# A nanobody against the strand and loop of elongation factor 1-beta

A lone arginine stands among aspartates and leucines at this site on elongation factor 1-beta, a translation factor from Halobacteria. The site combines a stretch of strand with a nearby loop and helix. All structures and outcomes here come from computer prediction, and real binding may differ.

Target sequence: MAITDTDTEQTTTTVTAVLAVRIPDSAGDDLATDAECRLGRIEGVRAVTIDGLRDLEPRFTATLVTVAVTIESGAAVEDLREGLSDAVCVDTVDRLVANG

Starting nanobody: EVQLQASGGGLVQAGGSLRLSCAASGRTSRILITAWFRQAPGKEREFVTAILSIGKVMSYTDSVKGRFTISRDNAKNTVYLEMNSLKPEDTAVYYCATAKELLFPLLYSTGLYDYWGQGTQVTVSS

Co-folded model of the target and the binder:
């Protein structure tokens, strides 16, 4: 009795979060584009939407940009949390919630 | 509470220049973004440009790119709009507005902005 492989593991989890992202002052793009690019490189992230800006905190050579984001991921929520927390560009991970 | 004073308007010939100022007072530490809008006679207010509190420009509407420059002086809590190569189509009342947070789909919408200045008239004659 064989079960077909058409029931794939293409599950995408939509997660919302509030992230503090460190953006170097030398970055050339707008803040949302830069944050999207940096977050999109993180393991487990399939797509990132920057929904808005909540805070801007100047630092010595960078700006700490607090963004509200929607992330599409194939990873389990706990694995995504770990990946975001380990990313060099991400200072904090708050309110990480799976939708749906 | 934030109070905004827009100034610097006037009558100028086409091709001329003006600099508008938007001075903020009150609880200015919560300002995240300042925008300029304009309203031509018989039209709705339209987005012109915006700048973040850290001095980074968010956008320029296409019709002013290369001619207008937004900047800010944090020591004076003042945002400027340098308008060069003015055209009769730029004739409008110019308003500055601020918001404490930015929802990106609403950047161009008047509904994002919490506080508004009175506006300053710019008239460009041909």
């Amino acid at each position: 009795m064989a079960i077909t492989d058409t029931d794939t593991e293409q599950t995408t989890t939509t997660v919302t979060a509030v992230l503090a992202v460190r953006i170097p002052d030398s970055a050339g793009d707008d803040l949302a584009t830069d944050a999207e690019c940096r977050l999109g490189r993180i393991e487990g992230v399939r797509a990132v939407t920057i929904d808005g800006l909540r805070d801007l905190e100047p630092r010595f050579t960078a700006t700490l940009v607090t963004v509200a984001v929607t992330i599409e991921s194939g990873a389990a929520v706990e694995d995504l949390r770990e990946g975001l927390s380990d990313a060099v560009c991400v200072d904090t991970v708050d309110r990480l919630v799976a939708n749906g | 509470e934030v109070q905004l004073q827009a100034s610097g308007g006037g009558l100028v010939q086409a091709g001329g220049s003006l600099r508008l100022s938007c001075a903020a007072s009150g609880r200015t530490s919560r300002i995240l973004i300042t925008a300029w809008f304009r309203q031509a006679p018989g039209k709705e207010r339209e987005f012109v440009t915006a700048i973040l509190s850290i001095g980074k420009v968010m956008s320029y509407t296409d019709s002013v790119k290369g001619r207008f420059t937004i900047s800010r002086d944090n020591a004076k809590n003042t945002v400027y709009l340098e308008m060069n190569s003015l055209k009769p189509e730029d004739t409008a009342v110019y308003y500055c507005a601020t918001a404490k947070e930015l929802l990106f789909p609403l950047l161009y919408s008047t509904g994002l902005y919490d506080y508004w200045g009175q506006g300053t008239q710019v008239t460009v004659s041909s």

Numbering is sequential along each chain, not by an antibody scheme. At the start, the binder's CDR3 loop lies along the target strand from Ile50 to Arg54. Leu32 of CDR1 and Leu52 and Ile54 of CDR2 gather around target Leu56, while binder Lys56 reaches target Asp29, Asp30 and Leu31. Each step makes one or more replacements in the binder and is compared with the incumbent, the best design so far.

## CDR3 and the target strand

Step 1. What does L102F do in CDR3?

Result: It is predicted to impair binding. Binder Leu102 rests against target Leu53, and their backbones share a hydrogen bond. With phenylalanine, the model finds no reliable placement for the binder. A rigid ring may be awkward so close to the paired backbones.

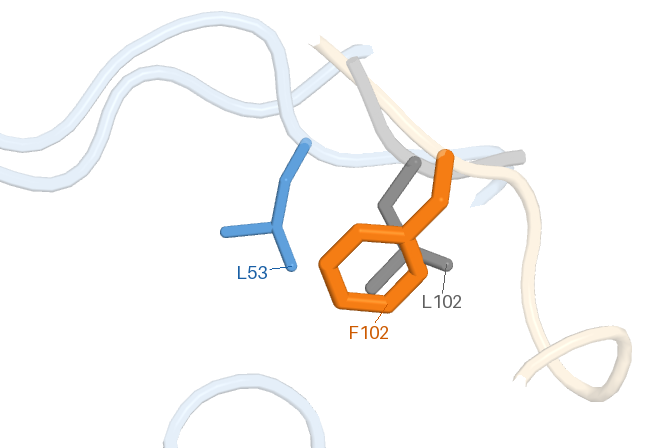
L102F beside target Leu53, with the old side chain in gray, the new one in orange and target residues in blue. In every panel, a dashed line is a polar contact in that particular model; the text follows the consensus of the predictions, so the two can differ.

Step 2. How do L32W, K56P and F104W fare together?

Result: The combination is inferior by the score, and its binding mode is uncertain. Binder Leu32 had touched target Leu53 and Leu56, Lys56 had hydrogen-bonded to the backbone of target Asp29, and Phe104 had lain between the target's helix and strand. Tryptophan adds bulk and proline cannot donate a hydrogen bond, but no single cause is isolated.

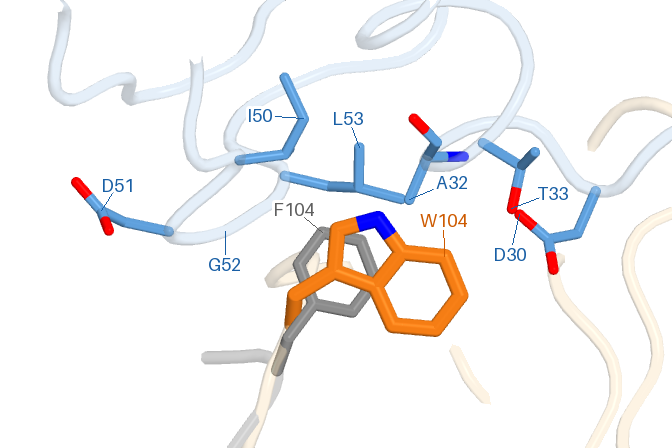
F104W laid onto the incumbent's pose, near target Ala32 and Ile50 to Leu53.

Step 3. What follows from F104M alone?

Result: The calculation disfavors it. Binder Phe104 covers target Ala32 and Ile50 through Leu53, and makes a backbone hydrogen bond with Asp51. Methionine yields no dependable complex, which suggests that a flexible chain is a poor substitute for a flat ring on this surface.

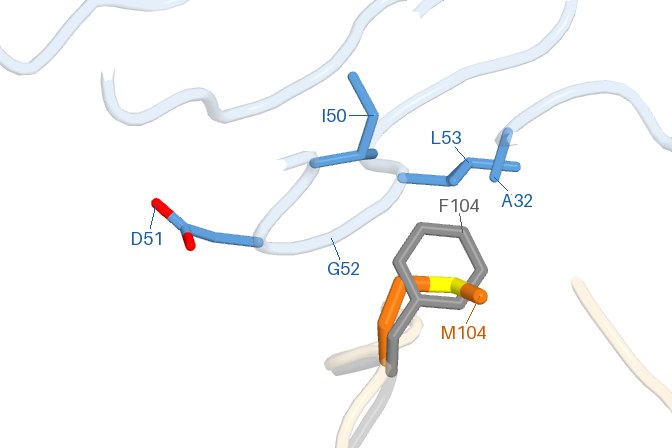
F104M with target Ala32, Ile50, Asp51, Gly52 and Leu53.

Step 4. What is the effect of L103N in CDR3?

Result: It is predicted to improve binding. Binder Leu103 only grazes target Asp51 and Gly52, whereas asparagine hydrogen-bonds to target Arg54. The backbone of binder Leu102 also gains a hydrogen bond to that arginine. A polar amide seems better suited to these charged surroundings, and Asn103 joins the incumbent.

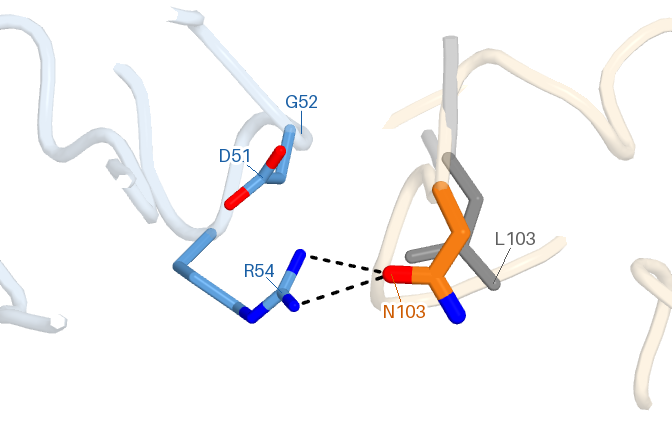
L103N near target Asp51, Gly52 and Arg54.

Step 5. How does E101T fare in the same loop?

Result: It is predicted to be strongly deleterious. In the incumbent, binder Glu101 lies against target Arg54 and forms a salt bridge with it. With threonine, the binder cannot be placed with confidence. This short, branched side chain may be unable to reach along the arginine.

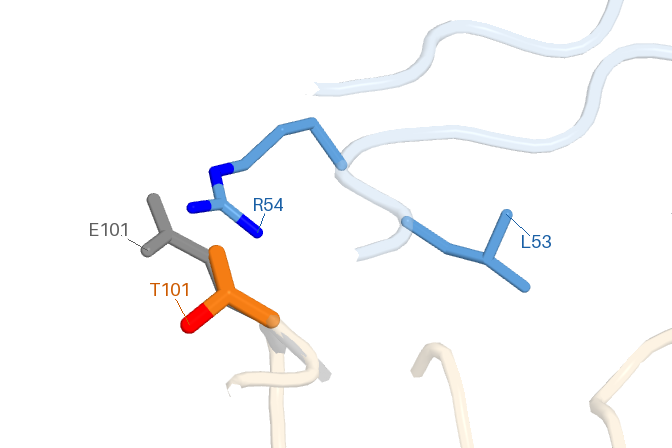
E101T laid onto the incumbent's pose, by target Leu53 and Arg54.

Step 6. What does F104Y do?

Result: This replacement is superior by the score and is carried forward. Tyrosine keeps the packing on target Ala32, Ile50, Gly52 and Leu53 and the backbone bond with Asp51, though it no longer packs against that aspartate. Its hydroxyl shows no new hydrogen bond, so the contacts leave the gain unexplained.

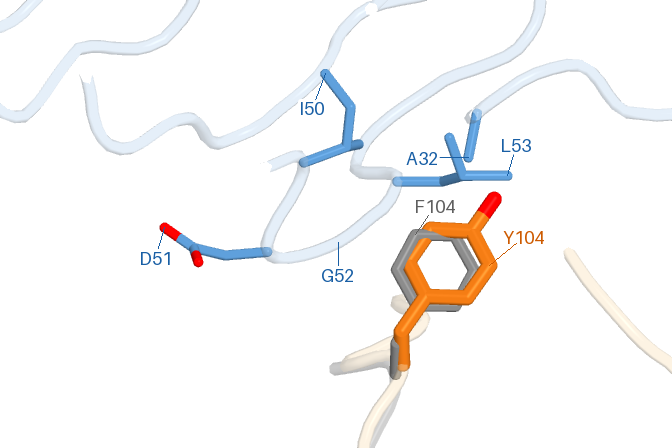
F104Y with target Ala32 and Ile50 to Leu53.

Step 7. What comes of combining L32I, N103E and Y104F?

Result: The set is disfavored by the calculation. Binder Glu103 makes a salt bridge with target Arg54 in place of the hydrogen bond. However, Ile32 keeps only target Leu53, losing the Asp55 and Leu56 contacts that leucine has in the incumbent, and Y104F undoes the previous gain. Either could outweigh the new ion pair, whose own value is unknown.

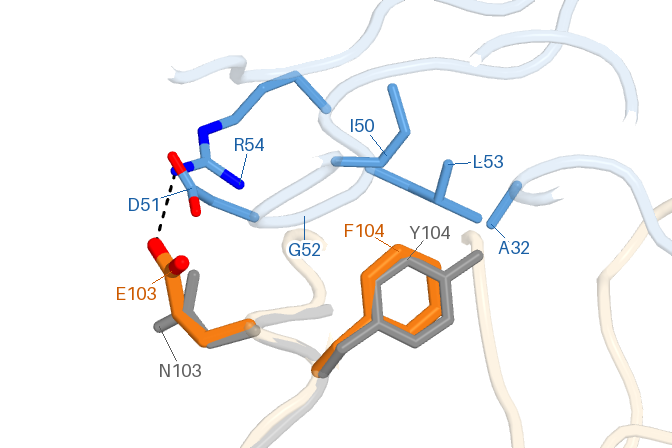
Y104F and N103E along target Ile50 to Arg54, with Ala32 nearby.

Step 8. How do E101T, L102Y and N103R act together?

Result: They are predicted to impair binding severely, and no trustworthy pose emerges. All three original residues engage target Arg54. E101T is already costly alone, Tyr102 resembles the ring of step 1, and Arg103 could repel the target's arginine, although their shares cannot be separated.

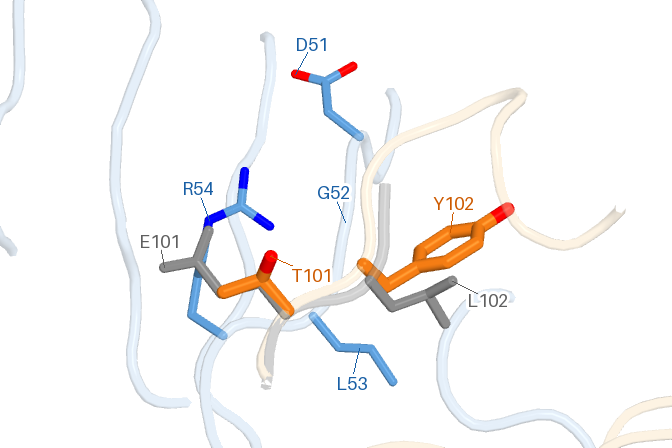
L102Y and E101T laid onto the incumbent's pose, beside target Asp51 to Arg54.

Step 9. What happens with E101Y?

Result: It is predicted to be roughly neutral, and the incumbent keeps Glu101. Tyrosine gives up the salt bridge but still lies against target Arg54. Set beside the threonine result, this suggests that enough side chain to cover the arginine matters more than negative charge.

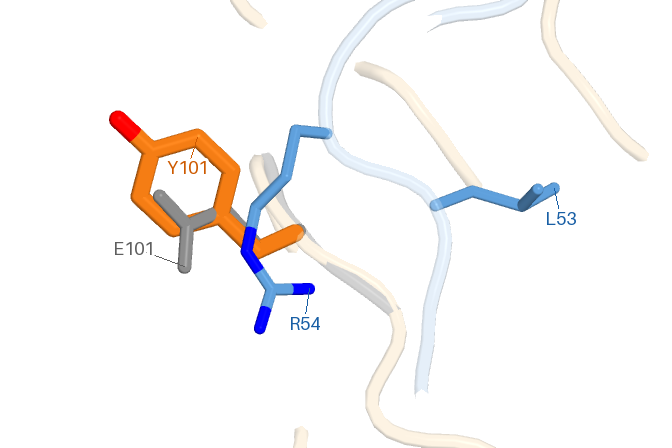
E101Y next to target Leu53 and Arg54.

## CDR2 and the margins of the interface

Step 10. What do K56N, E101Y and N103S do as a group?

Result: The group is far inferior by the score, with no settled binding mode. In the incumbent, binder Lys56 packs against target Leu31 and Asn103 bonds to target Arg54. Since E101Y alone is tolerated, the shorter side chains at 56 and 103 are plausible causes, separately or in combination with it.

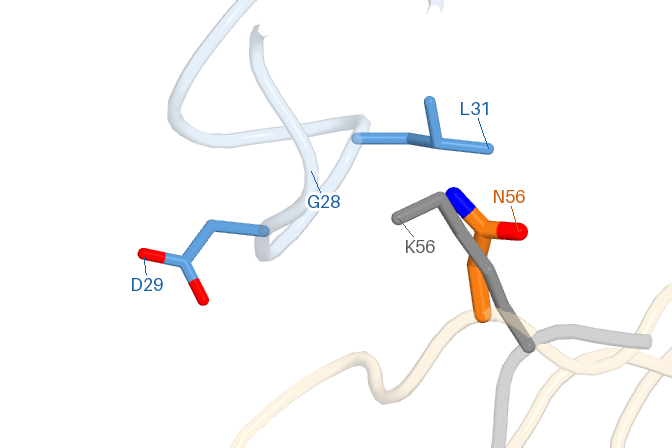
K56N near target Gly28, Asp29 and Leu31.

Step 11. What is the effect of K100D, L102M and L106E in CDR3?

Result: Together they are predicted to be beneficial, and all three enter the incumbent. Binder Met102 preserves leucine's packing and backbone pairing with target Leu53, and its backbone bond to Arg54. Position 100 still only brushes that arginine, and 106 has no lasting target contact. Aspartate may be a better neighbor for arginine than lysine is, but the unchanged contacts single out no replacement.

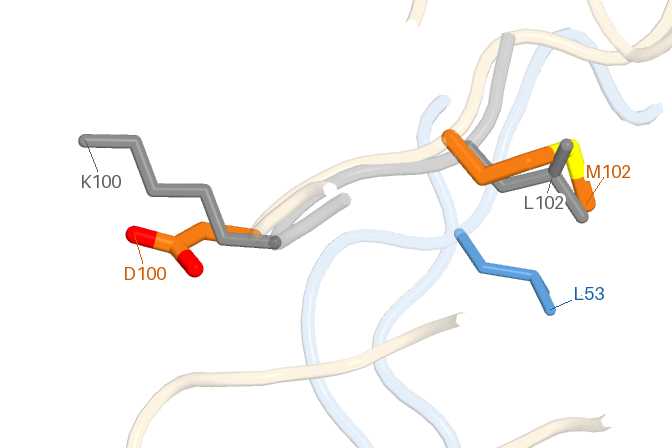
L102M and K100D, with target Leu53.

Step 12. How does R30S fare in CDR1?

Result: The calculation strongly disfavors it. Neither arginine nor serine at binder position 30 holds a steady target contact, and binder Leu52 even gains one with target Leu31. The contacts do not account for the loss, though arginine might support the loop or attract this acidic target from a distance.

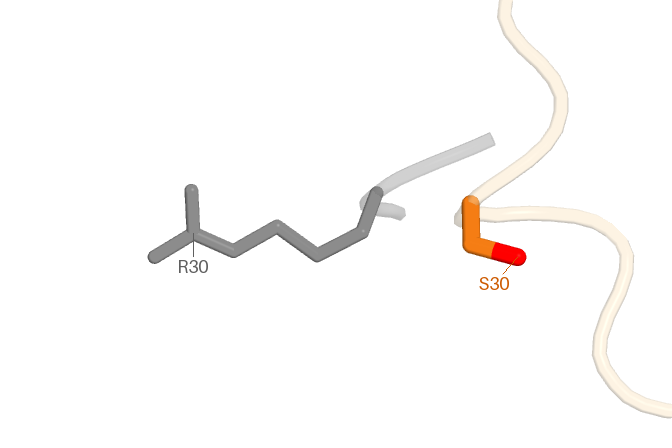
R30S, with no target residue close enough to be drawn.

Step 13. What does T110V do in CDR3?

Result: A large loss of binding is predicted. Neither side chain touches the target consistently, so the interface offers no explanation. Valine has much the same shape as threonine but lacks its hydroxyl, which may help organize the binder's loop.

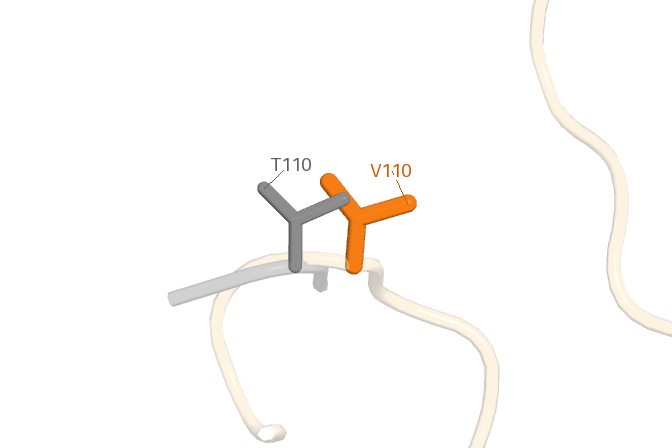
T110V, with no target residue near enough to be shown.

## The leucine patch and its flanks

Step 14. What follows from L52T in CDR2?

Result: It is predicted to impair binding greatly. Binder Leu52 spans target Leu53 and Leu56, but threonine reaches only Leu56. Binder Tyr104 also loses target Leu53, while binder Leu32 picks up target Arg54. The smaller, polar residue appears to loosen the hydrophobic cluster around Leu53.

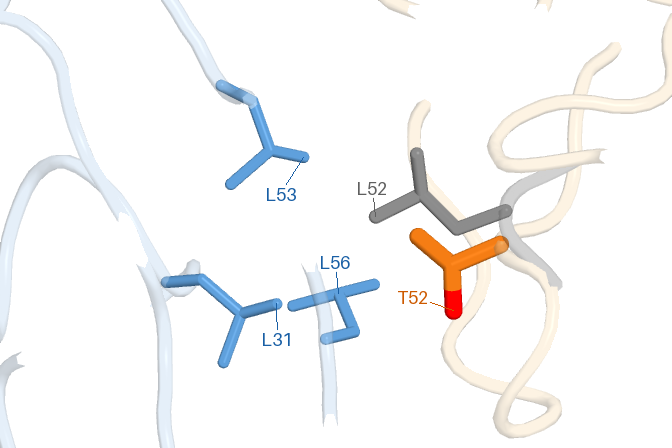
L52T among target Leu31, Leu53 and Leu56.

Step 15. How do K56R, E101Y and N103Y fare together?

Result: They are predicted to be highly deleterious, leaving the binder's position unresolved. As in step 10, the tolerated E101Y comes with changes to the binder residues facing target Leu31 and Arg54. These replacements are larger rather than smaller, hinting that the fit at 56, 103 or both is specific.

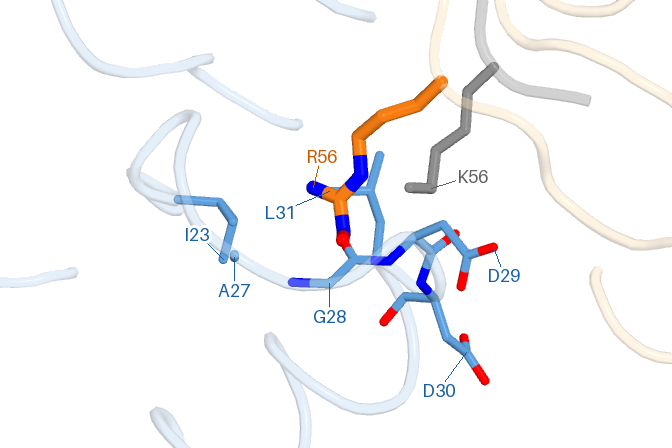
K56R near target Ile23 and Ala27 to Leu31.

Step 16. What comes of L32Y, D100F and N103H?

Result: This variant is much inferior by the score and has no convincing pose. Binder Leu32 had nestled against target Leu53, Asp55 and Leu56, Asp100 had skimmed target Arg54, and Asn103 had bonded to it. Three new rings may crowd the site, but none is tested alone.

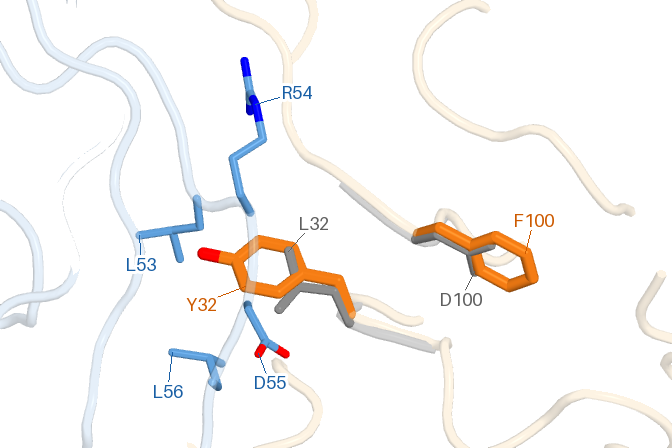
L32Y and D100F laid onto the incumbent's pose, near target Leu53 to Leu56.

## What the target asks of a binder

The best design is the incumbent from step 11, carrying K100D, L102M, L103N, F104Y and L106E. It is far superior to the start by the score, and its predicted interface is moderately confident.

Final nanobody: EVQLQASGGGLVQAGGSLRLSCAASGRTSRILITAWFRQAPGKEREFVTAILSIGKVMSYTDSVKGRFTISRDNAKNTVYLEMNSLKPEDTAVYYCATADEMNYPELYSTGLYDYWGQGTQVTVSS

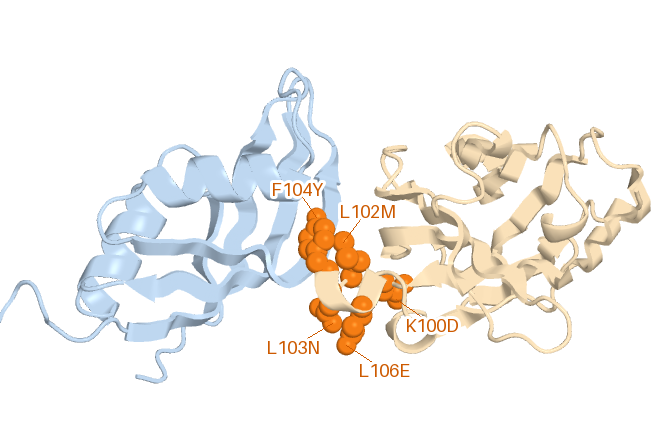
The whole final complex, with the target in pale blue, the binder in pale orange and side chains that differ from the start as orange spheres.

The predictions favor a CDR3 that pairs its backbone with the target strand, joining binder 102 to Leu53 and binder 104 to Asp51. Position 102 suits leucine or methionine. Position 104 suits a six-membered aromatic ring, preferably tyrosine, lying over target Ala32 and Ile50. Around target Arg54, they favor asparagine at binder 103 and a side chain with reach, glutamate or tyrosine, at 101.

Target Leu53 and Leu56 are best covered in these models by binder Leu32 and Leu52, with binder Ile54 also on Leu56. Binder Lys56 rests on target Leu31, and alternatives to it appear only in disfavored combinations.

The calculations argue against rings at binder 102, methionine at 104, and threonine at 52 or 101. They also favor keeping binder Arg30 and Thr110, since replacing either is predicted to be costly even though neither steadily touches the target.